The target is the Transcription regulator PadR N-terminal domain-containing protein.

Target sequence: MMKETQLLKGVLEGCVLDMIGQKERYGYELVQTLREAGFDTIVPGTIYPLLQKLEKNQWIRGDMRPSPDGPDRKYFSLMKEGEERVSVFWQQWDDLSQKVEGIKNGG

Starting minibinder: PMEYVEAIRKLEDPKDVLEKAIDVLYDSADKKGDKDGINYLDYILWALLEGKVTALEGAENLRKFFAGRDEEAKEFLDKILEILQ

In silico complex, binder last:
Amino acid sequence: MMKETQLLKGVLEGCVLDMIGQKERYGYELVQTLREAGFDTIVPGTIYPLLQKLEKNQWIRGDMRPSPDGPDRKYFSLMKEGEERVSVFWQQWDDLSQKVEGIKNGG
Amino acid sequence: PMEYVEAIRKLEDPKDVLEKAIDVLYDSADKKGDKDGINYLDYILWALLEGKVTALEGAENLRKFFAGRDEEAKEFLDKILEILQ
Repeated sequence: MMKETQLLKGVLEGCVLDMIGQKERYGYELVQTLREAGFDTIVPGTIYPLLQKLEKNQWIRGDMRPSPDGPDRKYFSLMKEGEERVSVFWQQWDDLSQKVEGIKNGG
Repeated sequence: PMEYVEAIRKLEDPKDVLEKAIDVLYDSADKKGDKDGINYLDYILWALLEGKVTALEGAENLRKFFAGRDEEAKEFLDKILEILQ
């Protein structure tokens, strides 16, 4: 659990950016989407500070929007630099994944 | 939620206390299908992270929200408030 979380820190950023690029999302939606994908130990305490970092870097933009039966929600959309970061992330992931599987398969 | 109180008591930073408490309440509300609770937790977490409320203020707002709605969450937040005060 904790070791899996440490292994995932480098990839969570790319995954979150990609999910936001697919459509605008708010924080809870991202947590639930990651849990449904199998990252079932992900909590808001991990994701929301990451979102704050990505917004501060200007890779995503947060916009407050009305909610039908409650307080406004902060939705995130991908900025141009965020789009570039997603492309780089998948390139880096493909390269890393091939190297790691090469070791498992005997090189 | 109450099984997490002793672990939360060990945290030194009030912001960490409320953030962890919100993680616990999120999981509880999700299991109960409490979408209103989840939306309010989302709102307060952003307010905390953006510096618009202190940990104590956030916990007080959450307790007020859950009172009469989710008594398990309210009882948990009573303990969180004791830690923050």

Nothing here comes from measurement: every structure and every outcome is a prediction.

## Mutant 1: E50Q

What happens when Glu50, in the binder's helix 3, becomes glutamine?

Predicted binding is weaker. Glutamate forms a salt bridge with target Lys74, whereas the neutral amide only grazes it. The side chains are similar in size, so charge probably matters. The starting design remains the current lead.

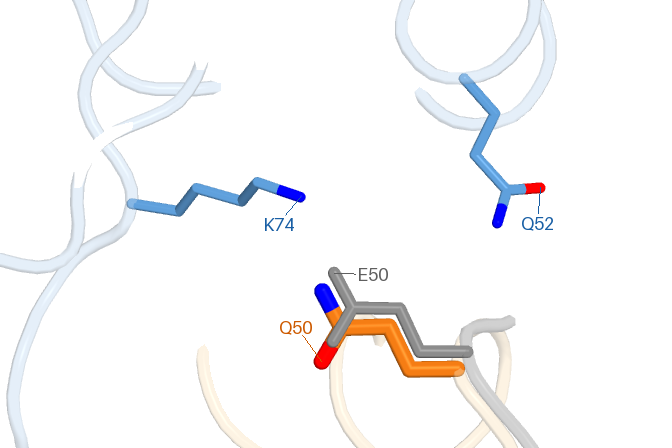
E50Q near target Gln52 and Lys74, with the old side chain gray, the new one orange and target residues blue. Here and below, any dashes link polar atoms that lie close in one sampled model; some don't hold up in repeat predictions, and the text doesn't count them.

## Mutant 2: E50L

How does leucine fare at the same position?

This swap is predicted to be harmful and is dropped. Leucine cannot form the salt bridge with target Lys74 and merely brushes target Gln52. Binder Asp42 also loses its packing against target Tyr26.

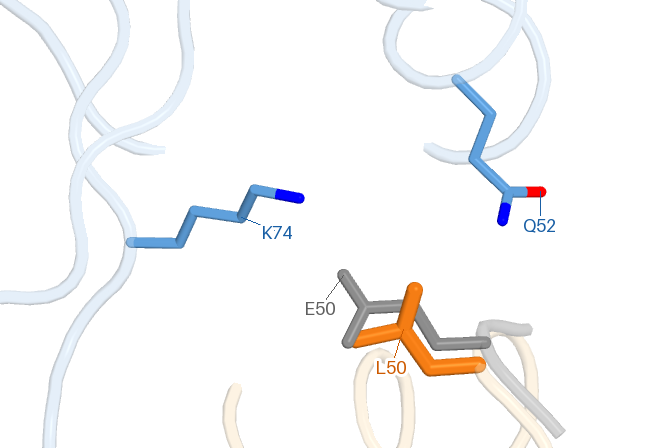
E50L beside target Gln52 and Lys74.

## Mutant 3: D42K

What follows from reversing the charge of binder Asp42, in helix 3?

Predicted binding is far weaker, so aspartate stays. It rests against target Tyr26 and Tyr48 and hydrogen-bonds to the latter. The mutant cannot be placed reliably, leaving its contacts unknown, but a long, positive side chain plausibly suits this site poorly.

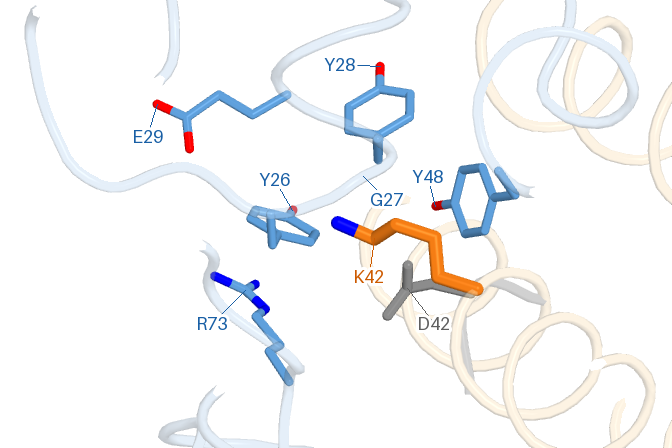
D42K laid onto the earlier design's pose, near target Tyr26, Tyr48 and Arg73.

## Mutant 4: L45M

Binder Leu45, in helix 3, becomes methionine. What is the effect?

Predicted binding is stronger, and this mutant becomes the current lead. Both side chains lie against target Pro44 and Tyr48; unbranched, flexible methionine may fit them more comfortably. Meanwhile binder Tyr26 gains contact with target Val31 and loses its hydrogen bond to target Tyr48, so the cause is uncertain.

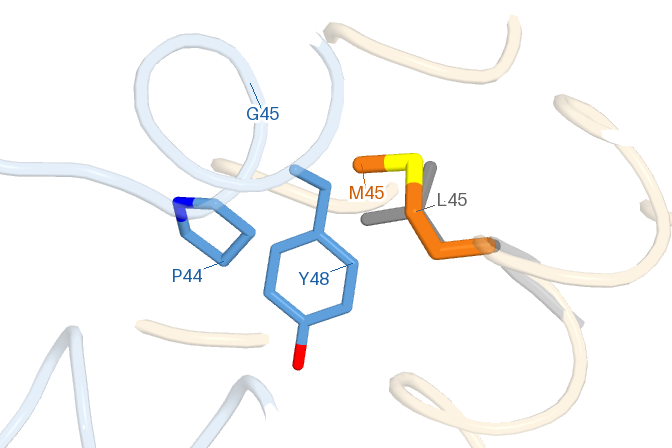
L45M with target Pro44, Gly45 and Tyr48.

## Mutant 5: W46M

What does methionine do in place of the neighboring binder Trp46?

It is predicted to be very harmful and is discarded. Tryptophan spans target Tyr48, Leu51, Lys74 and Phe76, of which methionine reaches only Tyr48. Binder Asn39 and Asp42 also lose contacts with target Tyr26, although binder Leu49 picks up target Pro49. A slim chain apparently cannot replace the broad ring.

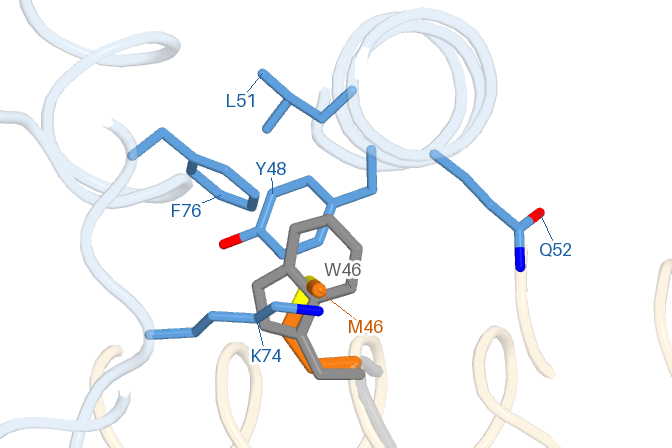
W46M among target Tyr48, Leu51, Gln52, Lys74 and Phe76.

## Mutant 6: D27Q

How does the binder respond when Asp27, in helix 2, becomes glutamine?

Predicted binding is about the same, and the current lead stands. The salt bridge to target Arg35 gives way to a glancing contact with target Val43. Binder Asp30 also loses its bridge to that arginine while gaining hydrogen bonding to target Tyr28. Either this compensates, or the bridges contribute little.

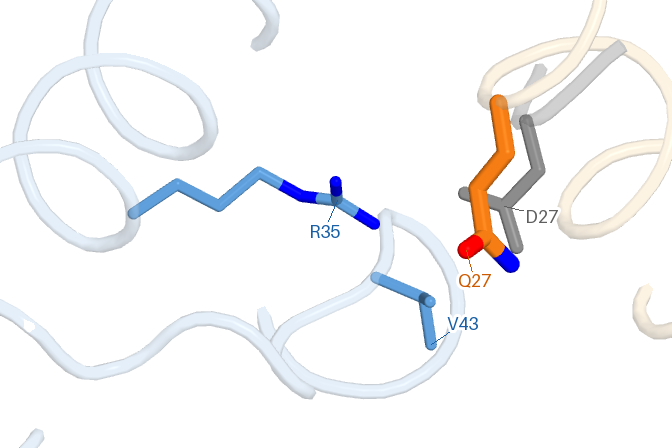
D27Q near target Arg35 and Val43.

## Mutant 7: M45R

What if binder Met45 becomes arginine?

Predicted binding is much weaker, and methionine is kept. No dependable bound arrangement emerges for the mutant. Methionine covers the rings of target Pro44 and Tyr48, a largely nonpolar surface where burying a charge would probably be costly.

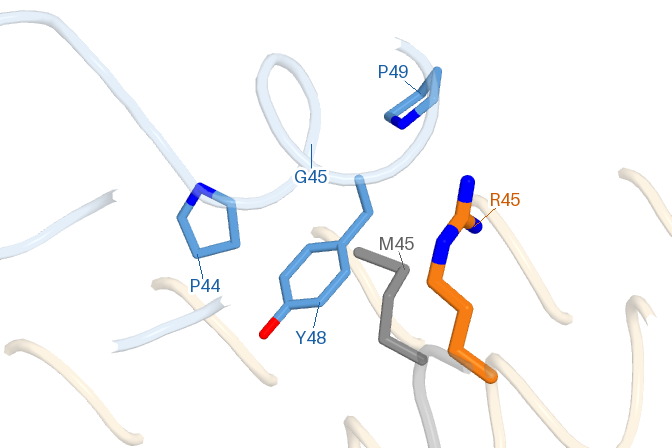
M45R with target Pro44, Gly45, Tyr48 and Pro49.

## Mutant 8: E19I

In helix 2, binder Glu19 becomes isoleucine. How does the mutant compare?

The swap is predicted to be helpful and joins L45M in the current lead. Glutamate has no consistent target partner, and isoleucine only skims target Gly45, while binder Asp30 loses its salt bridge to target Arg35. These contacts hardly explain the gain; removing a negative charge may contribute.

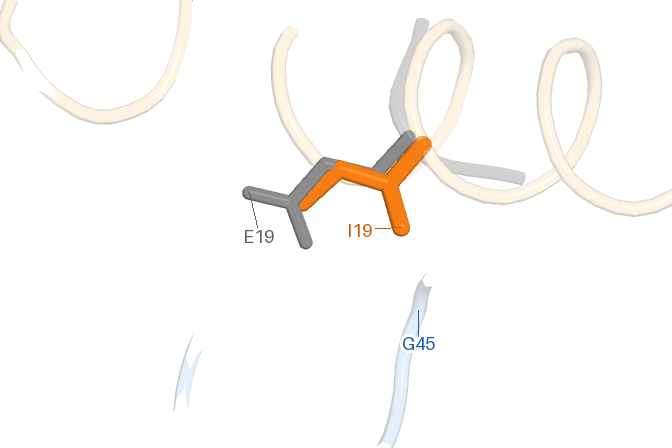
E19I beside target Gly45.

## Mutant 9: D36A

What comes of trimming binder Asp36, in helix 3, to alanine?

Predicted binding is stronger, so D36A is carried forward. Either residue makes only faint contact with target Asp69, but alanine presumably relieves repulsion between the carboxylates. Consistent with that, binder Lys35 and Asn39 now settle against target Asp69, and Asn39 gains a hydrogen bond to target Ser67.

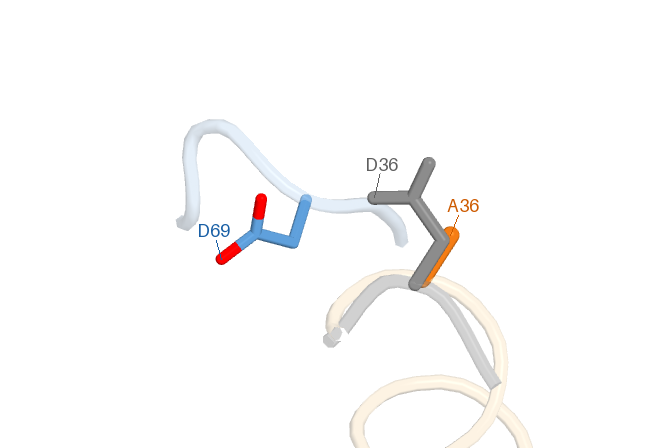
D36A beside target Asp69.

## Mutant 10: D42Y

How does tyrosine perform in place of binder Asp42?

Predicted binding is far weaker, and the swap is dropped. The ring still meets target Tyr26 and Tyr48 and adds Gly27, but the hydrogen bond to Tyr48 disappears. Binder Asn39 also loses its packing with target Asp69 and Gly70. Extra bulk seems a poor substitute for a compact, charged hydrogen-bond acceptor.

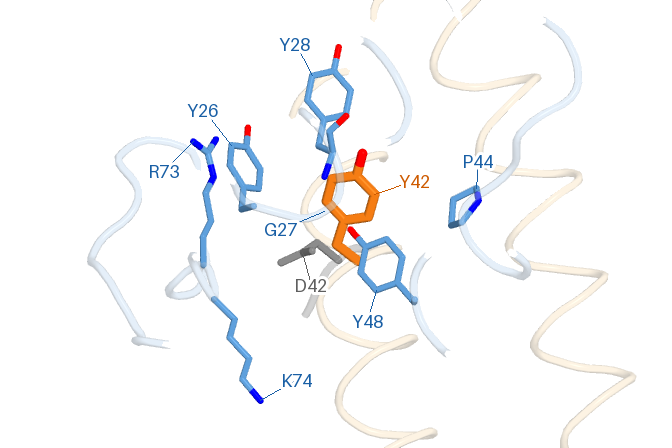
D42Y among target Tyr26, Gly27, Tyr48 and their neighbors.

## Mutant 11: A36S

What changes when binder Ala36 becomes serine?

The swap is predicted to be harmless but no improvement, so alanine stays. The hydroxyl turns a faint contact with target Asp69 into a hydrogen bond to its backbone. That bond may only repay the cost of shedding water; being rid of aspartate appears to matter more.

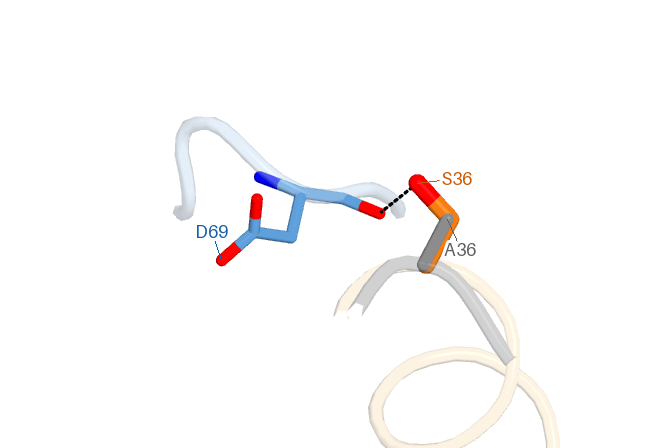
A36S next to target Asp69.

## Mutant 12: D23Y

Binder Asp23, in helix 2, becomes tyrosine. What results?

This is predicted to be very harmful, and the current lead is unchanged. Aspartate sits against target Val43 and hydrogen-bonds to the backbone of target Gly45. Tyrosine lies over target Pro44 and Gly45 without that bond. Binder Ile19, Lys35 and Asn39 lose contacts as other packing appears, suggesting that the ring both removes an anchor and shifts the binder.

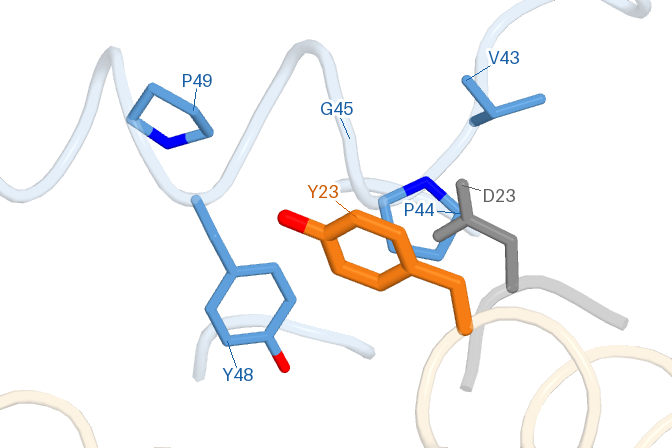
D23Y near target Val43, Pro44, Gly45, Tyr48 and Pro49.

## Mutant 13: L49G

What is the effect of glycine at binder Leu49, in helix 3?

Predicted binding is much weaker, so leucine is retained. It nestles against target Tyr48 and Pro49, with its backbone hydrogen-bonded to target Gln52; glycine keeps just a trace of contact with Gln52. Lost nonpolar packing is a likely cause, and glycine may also loosen the helix.

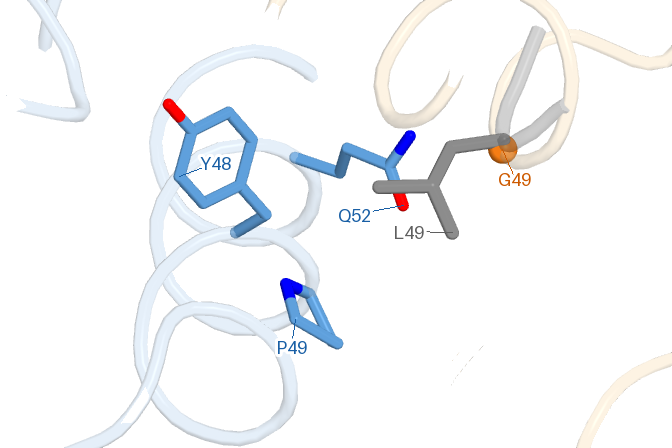
L49G with target Tyr48, Pro49 and Gln52.

## Mutant 14: D42N

How does asparagine compare with the binder's Asp42?

It gives weaker predicted binding and is not kept. Packing with target Tyr26 and Tyr48 survives, as does the hydrogen bond to Tyr48, but binder Lys35 and Asn39 lose contacts along the target's Asp69 to Pro71 loop. The penalty is milder than for lysine or tyrosine, suggesting that shape and negative charge both count, the latter perhaps because target Arg73 and Lys74 are nearby.

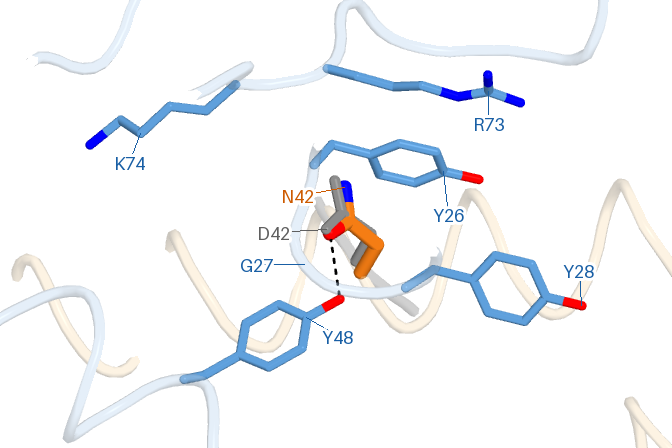
D42N among target Tyr26, Tyr48, Arg73 and Lys74.

## Mutant 15: L49F

What happens when binder Leu49 grows into phenylalanine?

The swap is predicted to be harmful and is set aside. The ring preserves leucine's contacts and adds packing against target Gln52. However, binder Ile19, Lys35 and Asn39 come away from target Gly45, Asp69 and Gly70, respectively. The larger side chain may disturb the fit elsewhere.

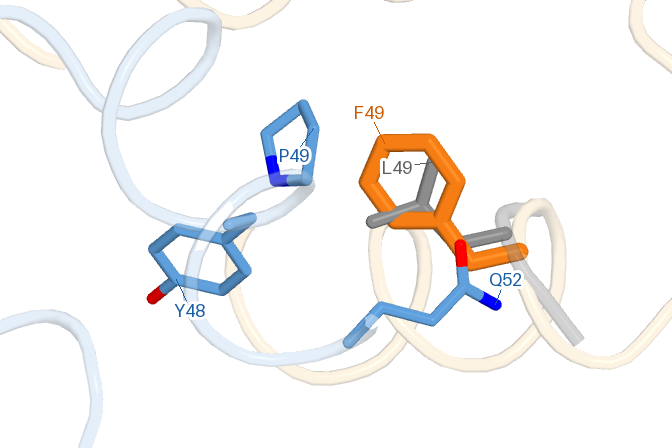
L49F beside target Tyr48, Pro49 and Gln52.

## Mutant 16: I19N

What does polar asparagine do in place of binder Ile19?

Predicted binding is essentially unchanged, and isoleucine stays. In the current lead it rests against target Gly45, whereas asparagine finds no lasting partner. The benefit of E19I therefore probably owes more to removing glutamate than to adding a nonpolar contact.

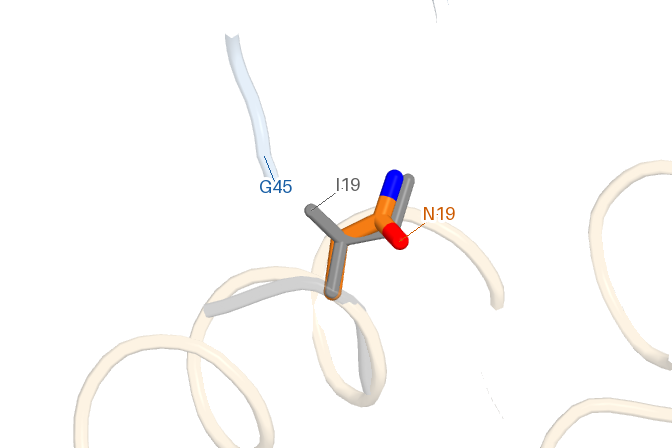
I19N next to target Gly45.

## What the target wants

The best design carries E19I, D36A and L45M. Its predicted binding is far stronger than the starting design's, and its interface is modelled with confidence.

Final sequence: PMEYVEAIRKLEDPKDVLIKAIDVLYDSADKKGDKAGINYLDYIMWALLEGKVTALEGAENLRKFFAGRDEEAKEFLDKILEILQ

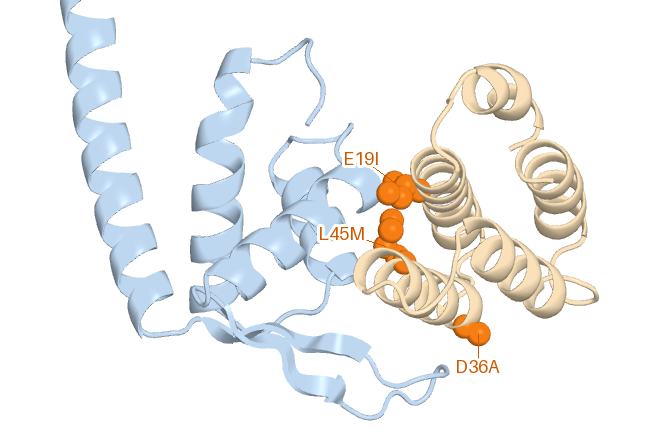
The final complex, with the target pale blue, the binder pale orange and the side chains from E19I, D36A and L45M as orange spheres.

The predictions favor a binder whose helix 3 gathers around target Tyr48. That means a small acidic hydrogen-bond acceptor at binder position 42, flexible nonpolar methionine at 45, broad tryptophan at 46 and medium-sized leucine at 49. Binder Glu50 adds a salt bridge to target Lys74, while Asp23 ties helix 2 to the backbone of target Gly45.

Uncharged side chains are favored over the original acids at binder positions 19 and 36, with alanine or serine suiting the latter, beside target Asp69. Binder position 27 tolerates glutamine despite losing its salt bridge.

The predicted liabilities in the binder are positive charge at 42 or 45, loss of the acid at 42 or 50, aromatic bulk at 23, 42 or 49, and cutting back the side chains at 46 or 49.